# Designing a minibinder against an HxlR family transcriptional regulator

Our target was an HxlR family transcriptional regulator: MSHRLEDIRQLPMLENCTITRQILDRVGDKWSVLIIVNLGVESLRFKELQRRSGGISQRMLTQTLRHLERDGLVWRKATPTVPLTVEYGLTKLGESLLQPLASLVEWVNGNRGEIAKARSGYDSDHQDTELAGYPAVE

We started from this 69-residue minibinder: MSPFDDALRRLGMSEEEFMNLDEDLQMSLIFGLLAFVAYKRQNKSSKSDDEFLETIAEAFRELIREASQ

Predicted structure:
Amino acid sequence: MSHRLEDIRQLPMLENCTITRQILDRVGDKWSVLIIVNLGVESLRFKELQRRSGGISQRMLTQTLRHLERDGLVWRKATPTVPLTVEYGLTKLGESLLQPLASLVEWVNGNRGEIAKARSGYDSDHQDTELAGYPAVE
Amino acid sequence: MSPFDDALRRLGMSEEEFMNLDEDLQMSLIFGLLAFVAYKRQNKSSKSDDEFLETIAEAFRELIREASQ
């Protein structure tokens, strides 16, 4: 039993909980995930990344890239060409995030039927159509 | 062509139409594409990109149909 305390301490649980929440907030942002998807294919210049990202504004793309760079998930490289070439790509850390997220997607896909059944059963058992906080939907 | 652009083409959907969908639907497609990219980086000999992307597009069509009921 005491041997397992060392294993728990090698997972810095309290700081990881804060960072975990922050990363989860990031991957709940559609622009951040779409940028990661596009950079997971290849590194791209700003305008090409913008074009591939569903009509993202320049302001939103800049903000998204800054957040991802600050998190260590994206790198930025300026090459001294004329004009200056600026390129973005996933870091090794950013690449390593792809599989954990894909595994979550796999878990959901593999359990979609069970989740749907549970939700349907709950909704049937808790059919309260009174308007106390649950307005009717068209 | 990016996986996002390719998926929209298979769906016959413009970017504008996609961005007008409920955000949960938008995120569903984007996460599907994330899984595609993750698999492509790990296992290139298993299935063609075309087969994976068509599977994603077909699953998304079903989600749209269900959401419209």

Every structure and every effect on binding here was a computer's prediction, with nothing measured.

## The binder's first two helices and the middle of helix 3

The first mutant made three changes to the binder, S2->D, M19->R and L33->M, and relative to the starting design it was predicted to bind far worse. In the opening loop, D2 gained salt bridges to target R51 and R52, while M33 in helix 3 settled against target V37. But in helix 2, M19 had rested on target W31 and G54, and arginine only grazed the target's G54 and G55. Losing that nonpolar cover on the tryptophan may have outweighed the gains. We kept the starting design.

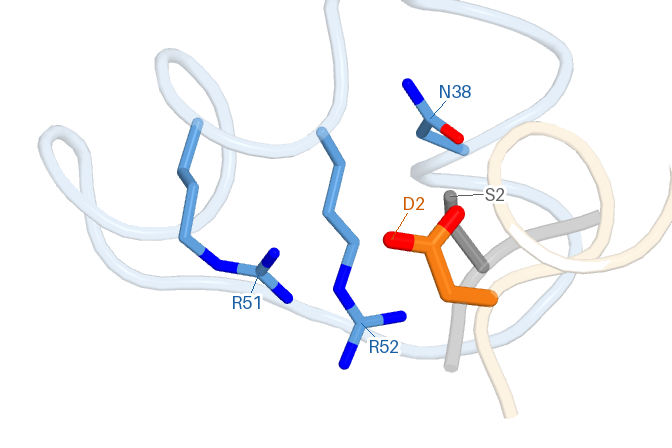
S2->D near target R51 and R52, with the old side chain gray, the new one orange and the target's residues blue. Each close-up shows one of several predicted models, with close polar atoms joined by dashes; the text counts only contacts that most of the models share.

With L34->Y and Y39->R, both in helix 3, predicted binding went down. Binder L34 had occupied a hydrophobic pocket formed by target V37, L98, L101 and A102. Tyrosine reached further and hydrogen-bonded to the target's backbone, though its ring may have crowded the site. Arginine at 39, meanwhile, gave up the hydrogen bond to target E106 and formed no steady salt bridge in return.

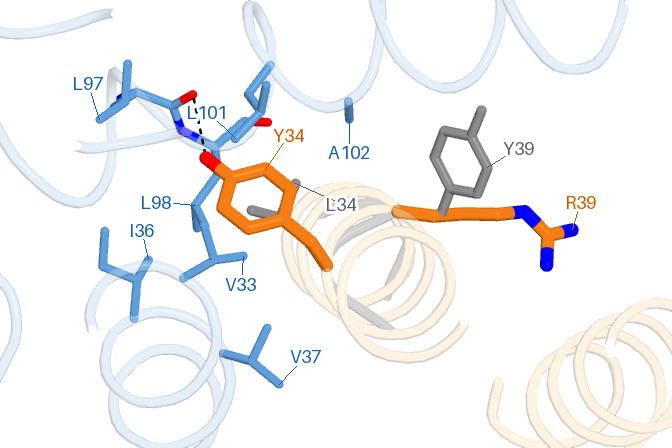
L34->Y and Y39->R, shown with target V37, L98, L101 and A102.

Next came P3->K and Q26->F, and the computed verdict was strongly destabilizing for binding. P3 in helix 1 had leaned on target V41, and Q26 in helix 3 had hydrogen-bonded to target K30, a bond that phenylalanine's side chain cannot make. The binder could no longer be placed reliably, so we had no new contacts to interpret.

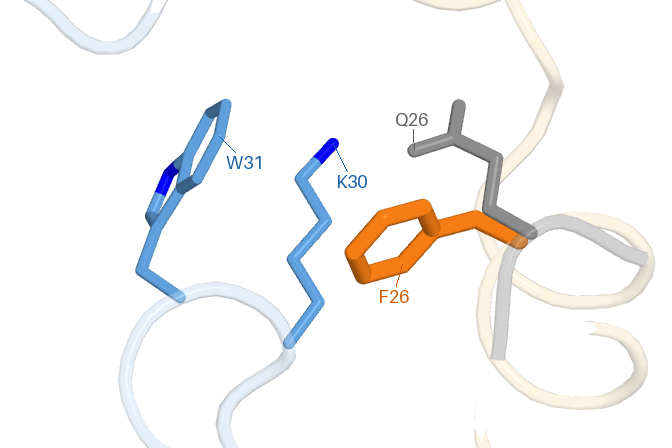
Q26->F laid onto the earlier design's pose, beside target K30 and W31.

With D5->N, E15->A and R41->Q introduced, the modelled affinity held about steady. In helix 3, glutamine lost R41's salt bridge to target E95 and its hydrogen bond to the backbone of target G40. In helix 1, however, N5 gained a hydrogen bond to the backbone of target R51, and A15 in helix 2 still lay against target G54. Perhaps gains and losses cancelled. We carried none of these changes forward.

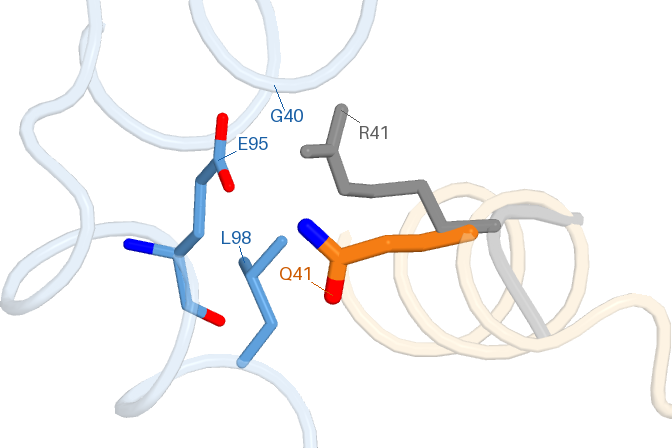
R41->Q with target G40, E95 and L98.

The mutant with E15->M, L34->F and R41->K was expected to bind much less tightly than the best design so far. M15 stayed on target G54, and lysine preserved the links to target G40 and E95. F34 kept leucine's pocket contacts and added target V33 and I36, but elsewhere binder F4 and Y39 each lost some packing. One reading was that the larger ring disturbed how the binder sat.

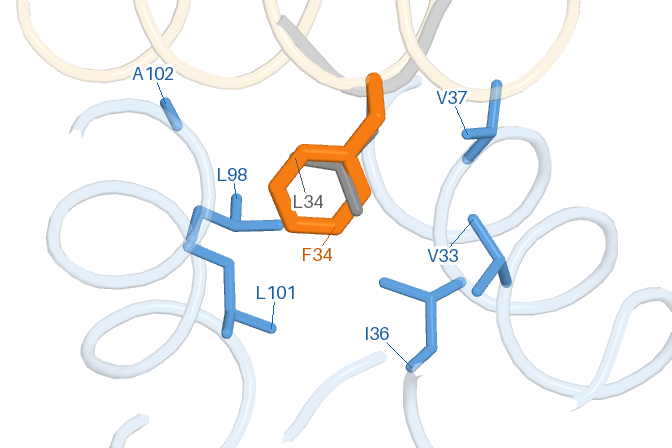
L34->F among target V33, I36, V37, L98, L101 and A102.

Relative to the best design so far, E15->L with L34->F was predicted to bind far worse. This time binder R41 was untouched, and position 15 again kept its contact with target G54. The phenylalanine reached the same target residues as before, which strengthened the suspicion that a rigid ring fitted this pocket poorly.

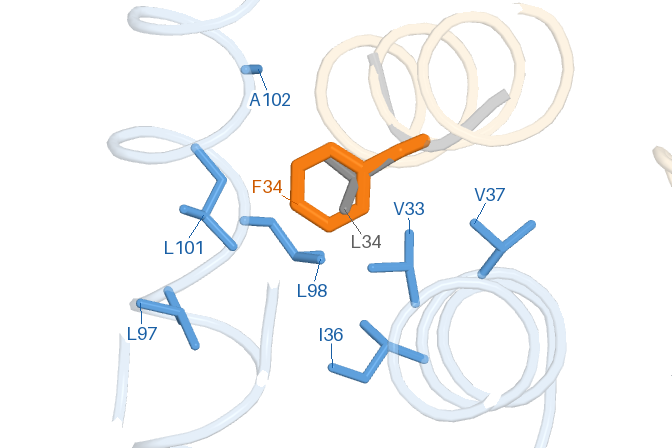
L34->F with target V33, I36, V37, L97, L98 and L101.

## Along helix 3, from target K30 to E95

For E23->L with A35->E, the computed verdict was a large loss of binding. No dependable placement of the binder emerged. Leucine removed the charge that had paired with target K30, while glutamate put a charge where binder A35 had fitted against the small, nonpolar A102 of the target. Either could have been costly.

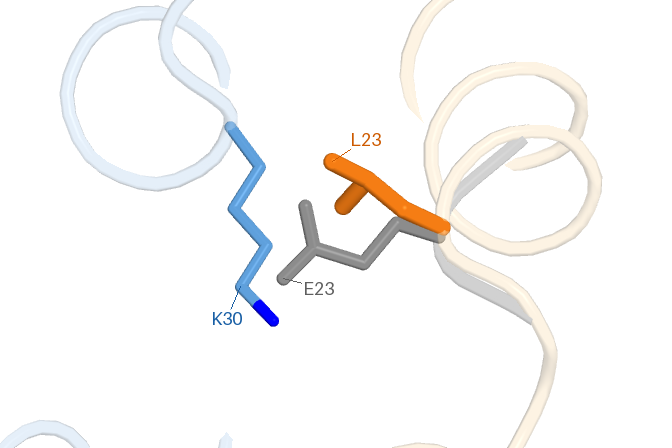
E23->L laid onto the earlier design's pose, next to target K30.

When E15->V was paired with L34->F, predicted binding went sharply down. V15 still met target G54, and F34 again extended to target V33 and I36. We had now seen the same result with three different residues at 15, a position where alanine had been tolerated. The shared phenylalanine was the likeliest cause, even though it touched more of the target than leucine did.

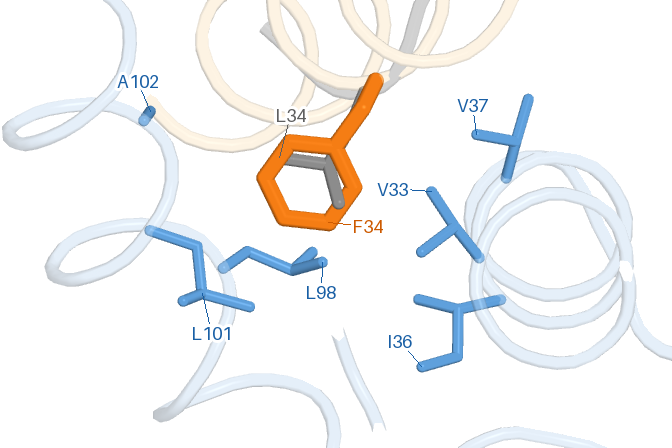
L34->F surrounded by target V33, I36, V37, L98, L101 and A102.

With E23->P and E66->D introduced, the modelled affinity fell. Proline, early in helix 3, lost the salt bridge to target K30. In helix 4, E66 had just brushed target R112, and the shorter aspartate made no lasting contact. Both changes thus took an acidic group away from a basic partner, a plausible source of the decline.

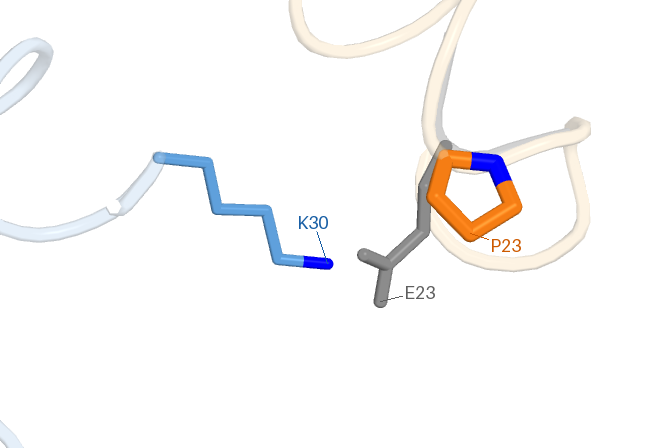
E23->P beside target K30.

The mutant carrying V37->L and R41->M was expected to hold the target much less tightly. Binder L37 spread from target G40 onto target V37 and L98, while binder L34 lost touch with target V37. Methionine lay against target E95 and L98 but had neither of arginine's polar links. Since an earlier mutant had lost those links without a net penalty, crowding by the new leucine may have contributed.

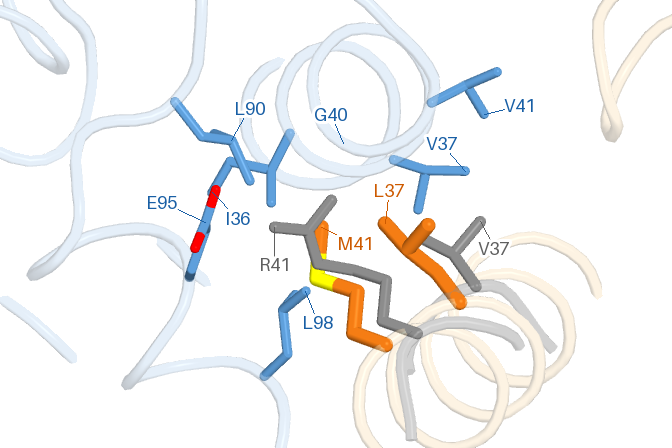
V37->L and R41->M with target V37, G40, E95 and L98.

Compared with the best design so far, L11->A, F31->Y and Y39->Q together were predicted to bind about the same. Position 11 in helix 1 had no stable contact with the target before or after. In helix 3, Y31 kept the ring against target V33 and V105, and added a hydrogen bond to the backbone of target V27. That may have offset Q39's loss of contact with target E106.

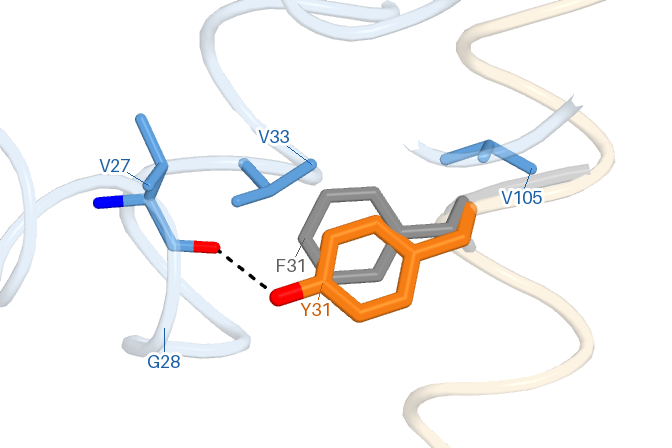
F31->Y with target V27, G28, V33 and V105.

## The edge around target R51 to G55

With E15->T and Q42->N, computed binding stayed roughly where it was. Threonine rested on target G54 as glutamate had, suggesting that this contact needed no charge. Late in helix 3, the shorter amide at 42 traded packing against target Q99 for a hydrogen bond to it. The starting sequence remained the best design so far.

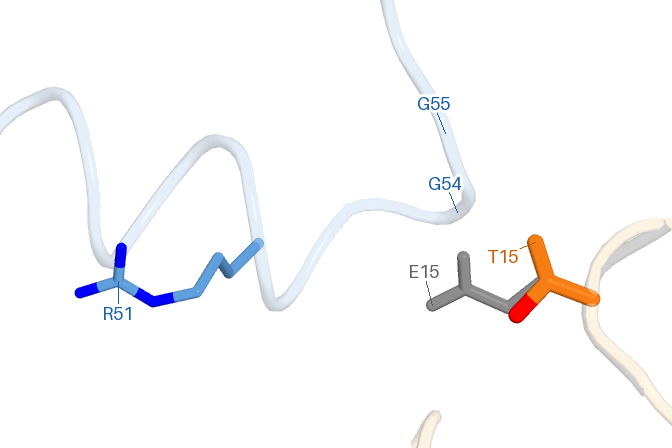
E15->T near target R51, G54 and G55.

Then came S2->G and D5->E, and the computed verdict was stabilizing for binding. D5 had only skimmed target R51 and R52. Glutamate, longer by one methylene, formed a salt bridge with the first arginine and lay against the second, where G2 now made only light contact. Binder L33 also closed onto target V37. The extra reach was an appealing explanation, although neither change was tested alone. We carried both forward as the new best design so far.

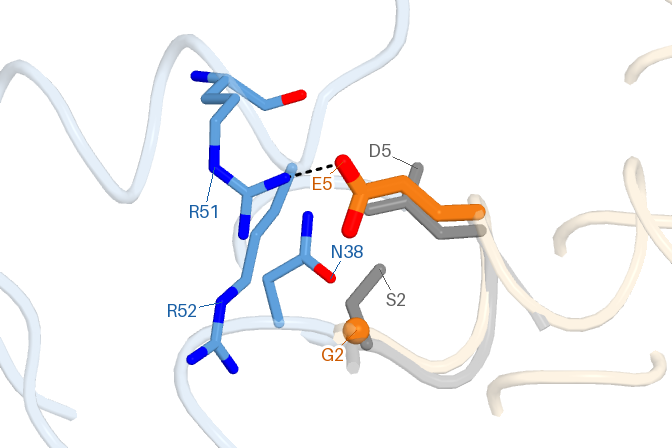
D5->E and S2->G with target N38, R51 and R52.

## The central surface around target K30, W31 and V105

With M27->F and E66->Q added to that design, the predicted affinity fell. In helix 3, phenylalanine covered target G28, D29 and K30 just as methionine had, so its bulk found no new partner. E66, which in this background formed a salt bridge with target R112, lost it on becoming neutral. Binder E23, L33 and Q42 also lost interactions, so the cost may have been spread across the interface.

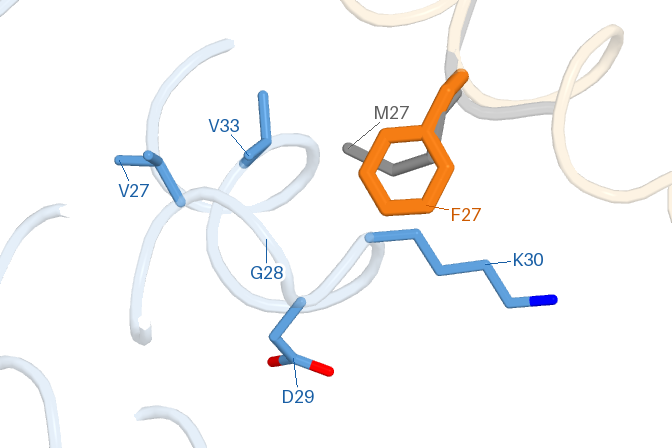
M27->F beside target G28, D29 and K30.

The mutant with P3->K, F31->M and A35->L was expected to bind less tightly than the best design so far. Lysine scarcely reached target V41, where proline had packed. M31 still met target V33 and V105, though without a ring's broad face. L35 made firmer contact with target A102 and V105, but its neighbour, binder L34, came away from target A102. Leucine may have been too large there, though the other changes could also explain the drop.

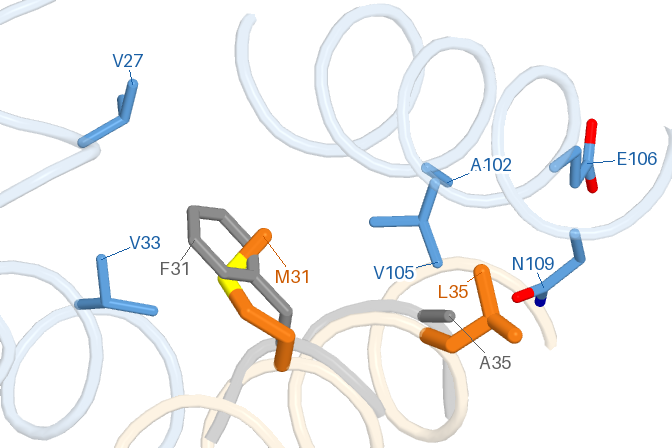
F31->M and A35->L with target V33, A102 and V105.

Relative to the best design so far, P3->D, E23->L and R41->E were predicted to bind far worse. As with the earlier mutant containing L23, the binder's position became uncertain. The old residues had met target V41, K30 and E95, respectively. Reversing the charge at 41 would have set one glutamate against another, a likely source of repulsion, but we could not separate the three effects.

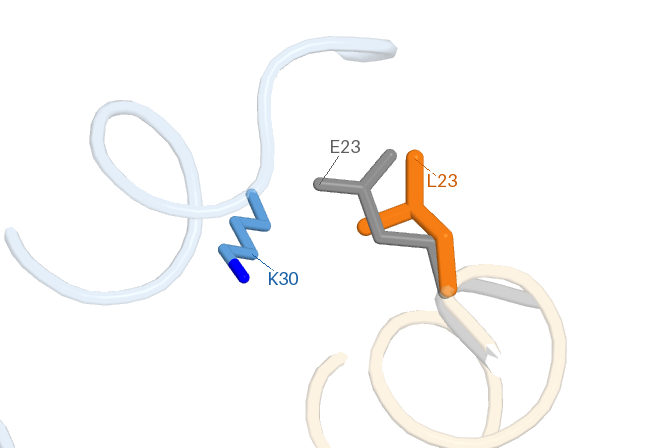
E23->L superimposed on the earlier design's pose, with target K30.

With I30->W and L34->V, modelled binding went down steeply. In helix 3, I30 had packed against target K30, V33 and L34, and tryptophan kept those partners while adding target W31. Valine at binder position 34 retained only target L101, losing target V37 and A102. The pocket now appeared underfilled, although the bulky tryptophan could have carried its own penalty.

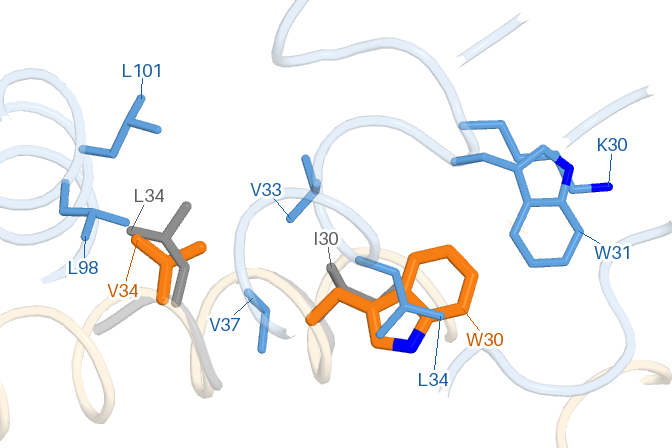
I30->W and L34->V with target K30, W31, V33, L34, V37 and L101.

For P3->A, E15->K and F31->W, the computed verdict was heavily destabilizing for binding. Alanine lost the contact with target V41, while K15 stayed on target G54 and gained a hydrogen bond to the backbone of target R51. The binder's new tryptophan kept target V105 but left target V33 for V27 and L101. Perhaps the double ring could not sit where phenylalanine and tyrosine had.

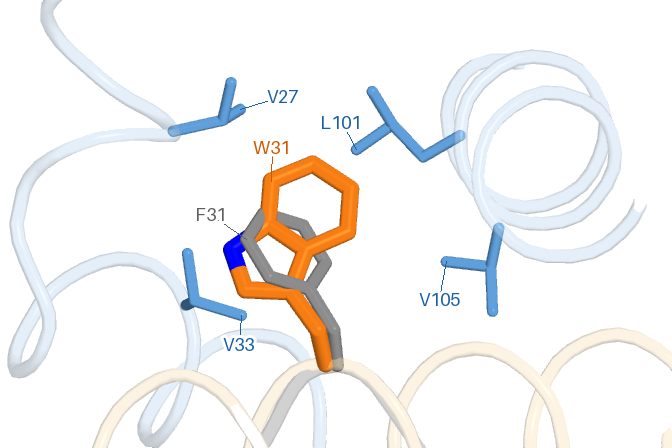
F31->W among target V27, V33, L101 and V105.

With M1->S, M19->F and A35->V introduced, the predicted affinity rose. S1, at the tip of the binder, only brushed target R52. F19 kept methionine's contact with target W31 and extended over target G54 and G55, whose lack of side chains lets a flat ring approach the backbone. V35 turned a glancing contact with target A102 and V105 into close packing. Those gains plausibly outweighed some lost packing by binder E23 and M27, though no single change could take the credit. We kept all three.

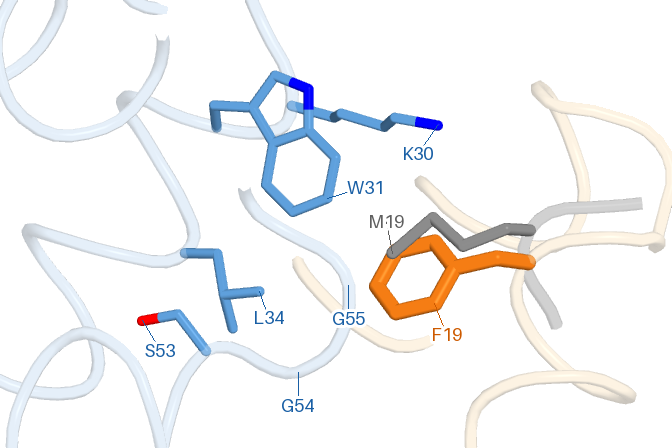
M19->F with target W31, G54 and G55.

## The whole interface

That mutant was the best design overall, predicted to bind better than the start, and it carried M1->S, S2->G, D5->E, M19->F and A35->V: SGPFEDALRRLGMSEEEFFNLDEDLQMSLIFGLLVFVAYKRQNKSSKSDDEFLETIAEAFRELIREASQ

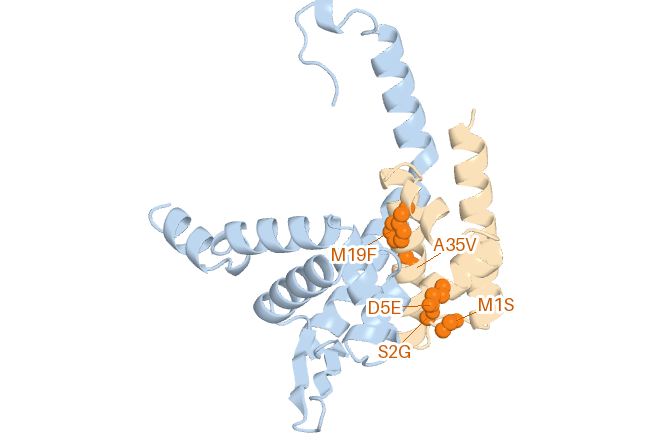
The final complex, with the target pale blue, the binder pale orange and the side chains that differ from the start as orange spheres.

So what did this target want from a binder? Because the changes always came in groups, our lessons about single positions were inferences.

At the centre, the predictions favored a closely sized hydrophobic face on helix 3. Leucine suited binder position 34, against target V33, L101 and A102, and every mutant with phenylalanine, tyrosine or valine there fared worse. Around it, they favored isoleucine at 30, phenylalanine or perhaps tyrosine at 31, and valine at 35 and 37, with methionine at 27. Beyond that helix, they favored proline at 3 against target V41 and phenylalanine at 19 over target W31 and the nearby glycines.

At the rim, they favored complementary polar side chains with enough reach: binder E5 for target R51, binder E66 for target R112, and binder R41 for target E95. Binder Q26 and Y39 supplied hydrogen bonds to target K30 and E106. Binder E23 also seemed worth keeping, although its contact with target K30 had faded by the end. Binder positions 15 and 42 looked more forgiving.

What the predictions disfavored were mutants with tryptophan at binder positions 30 or 31, a charge at 3, 19 or 35, or an acid facing target E95. Several mutants touched more of the target and still ranked lower, so the better guide to predicted binding was whether each side chain matched its site in size and chemistry.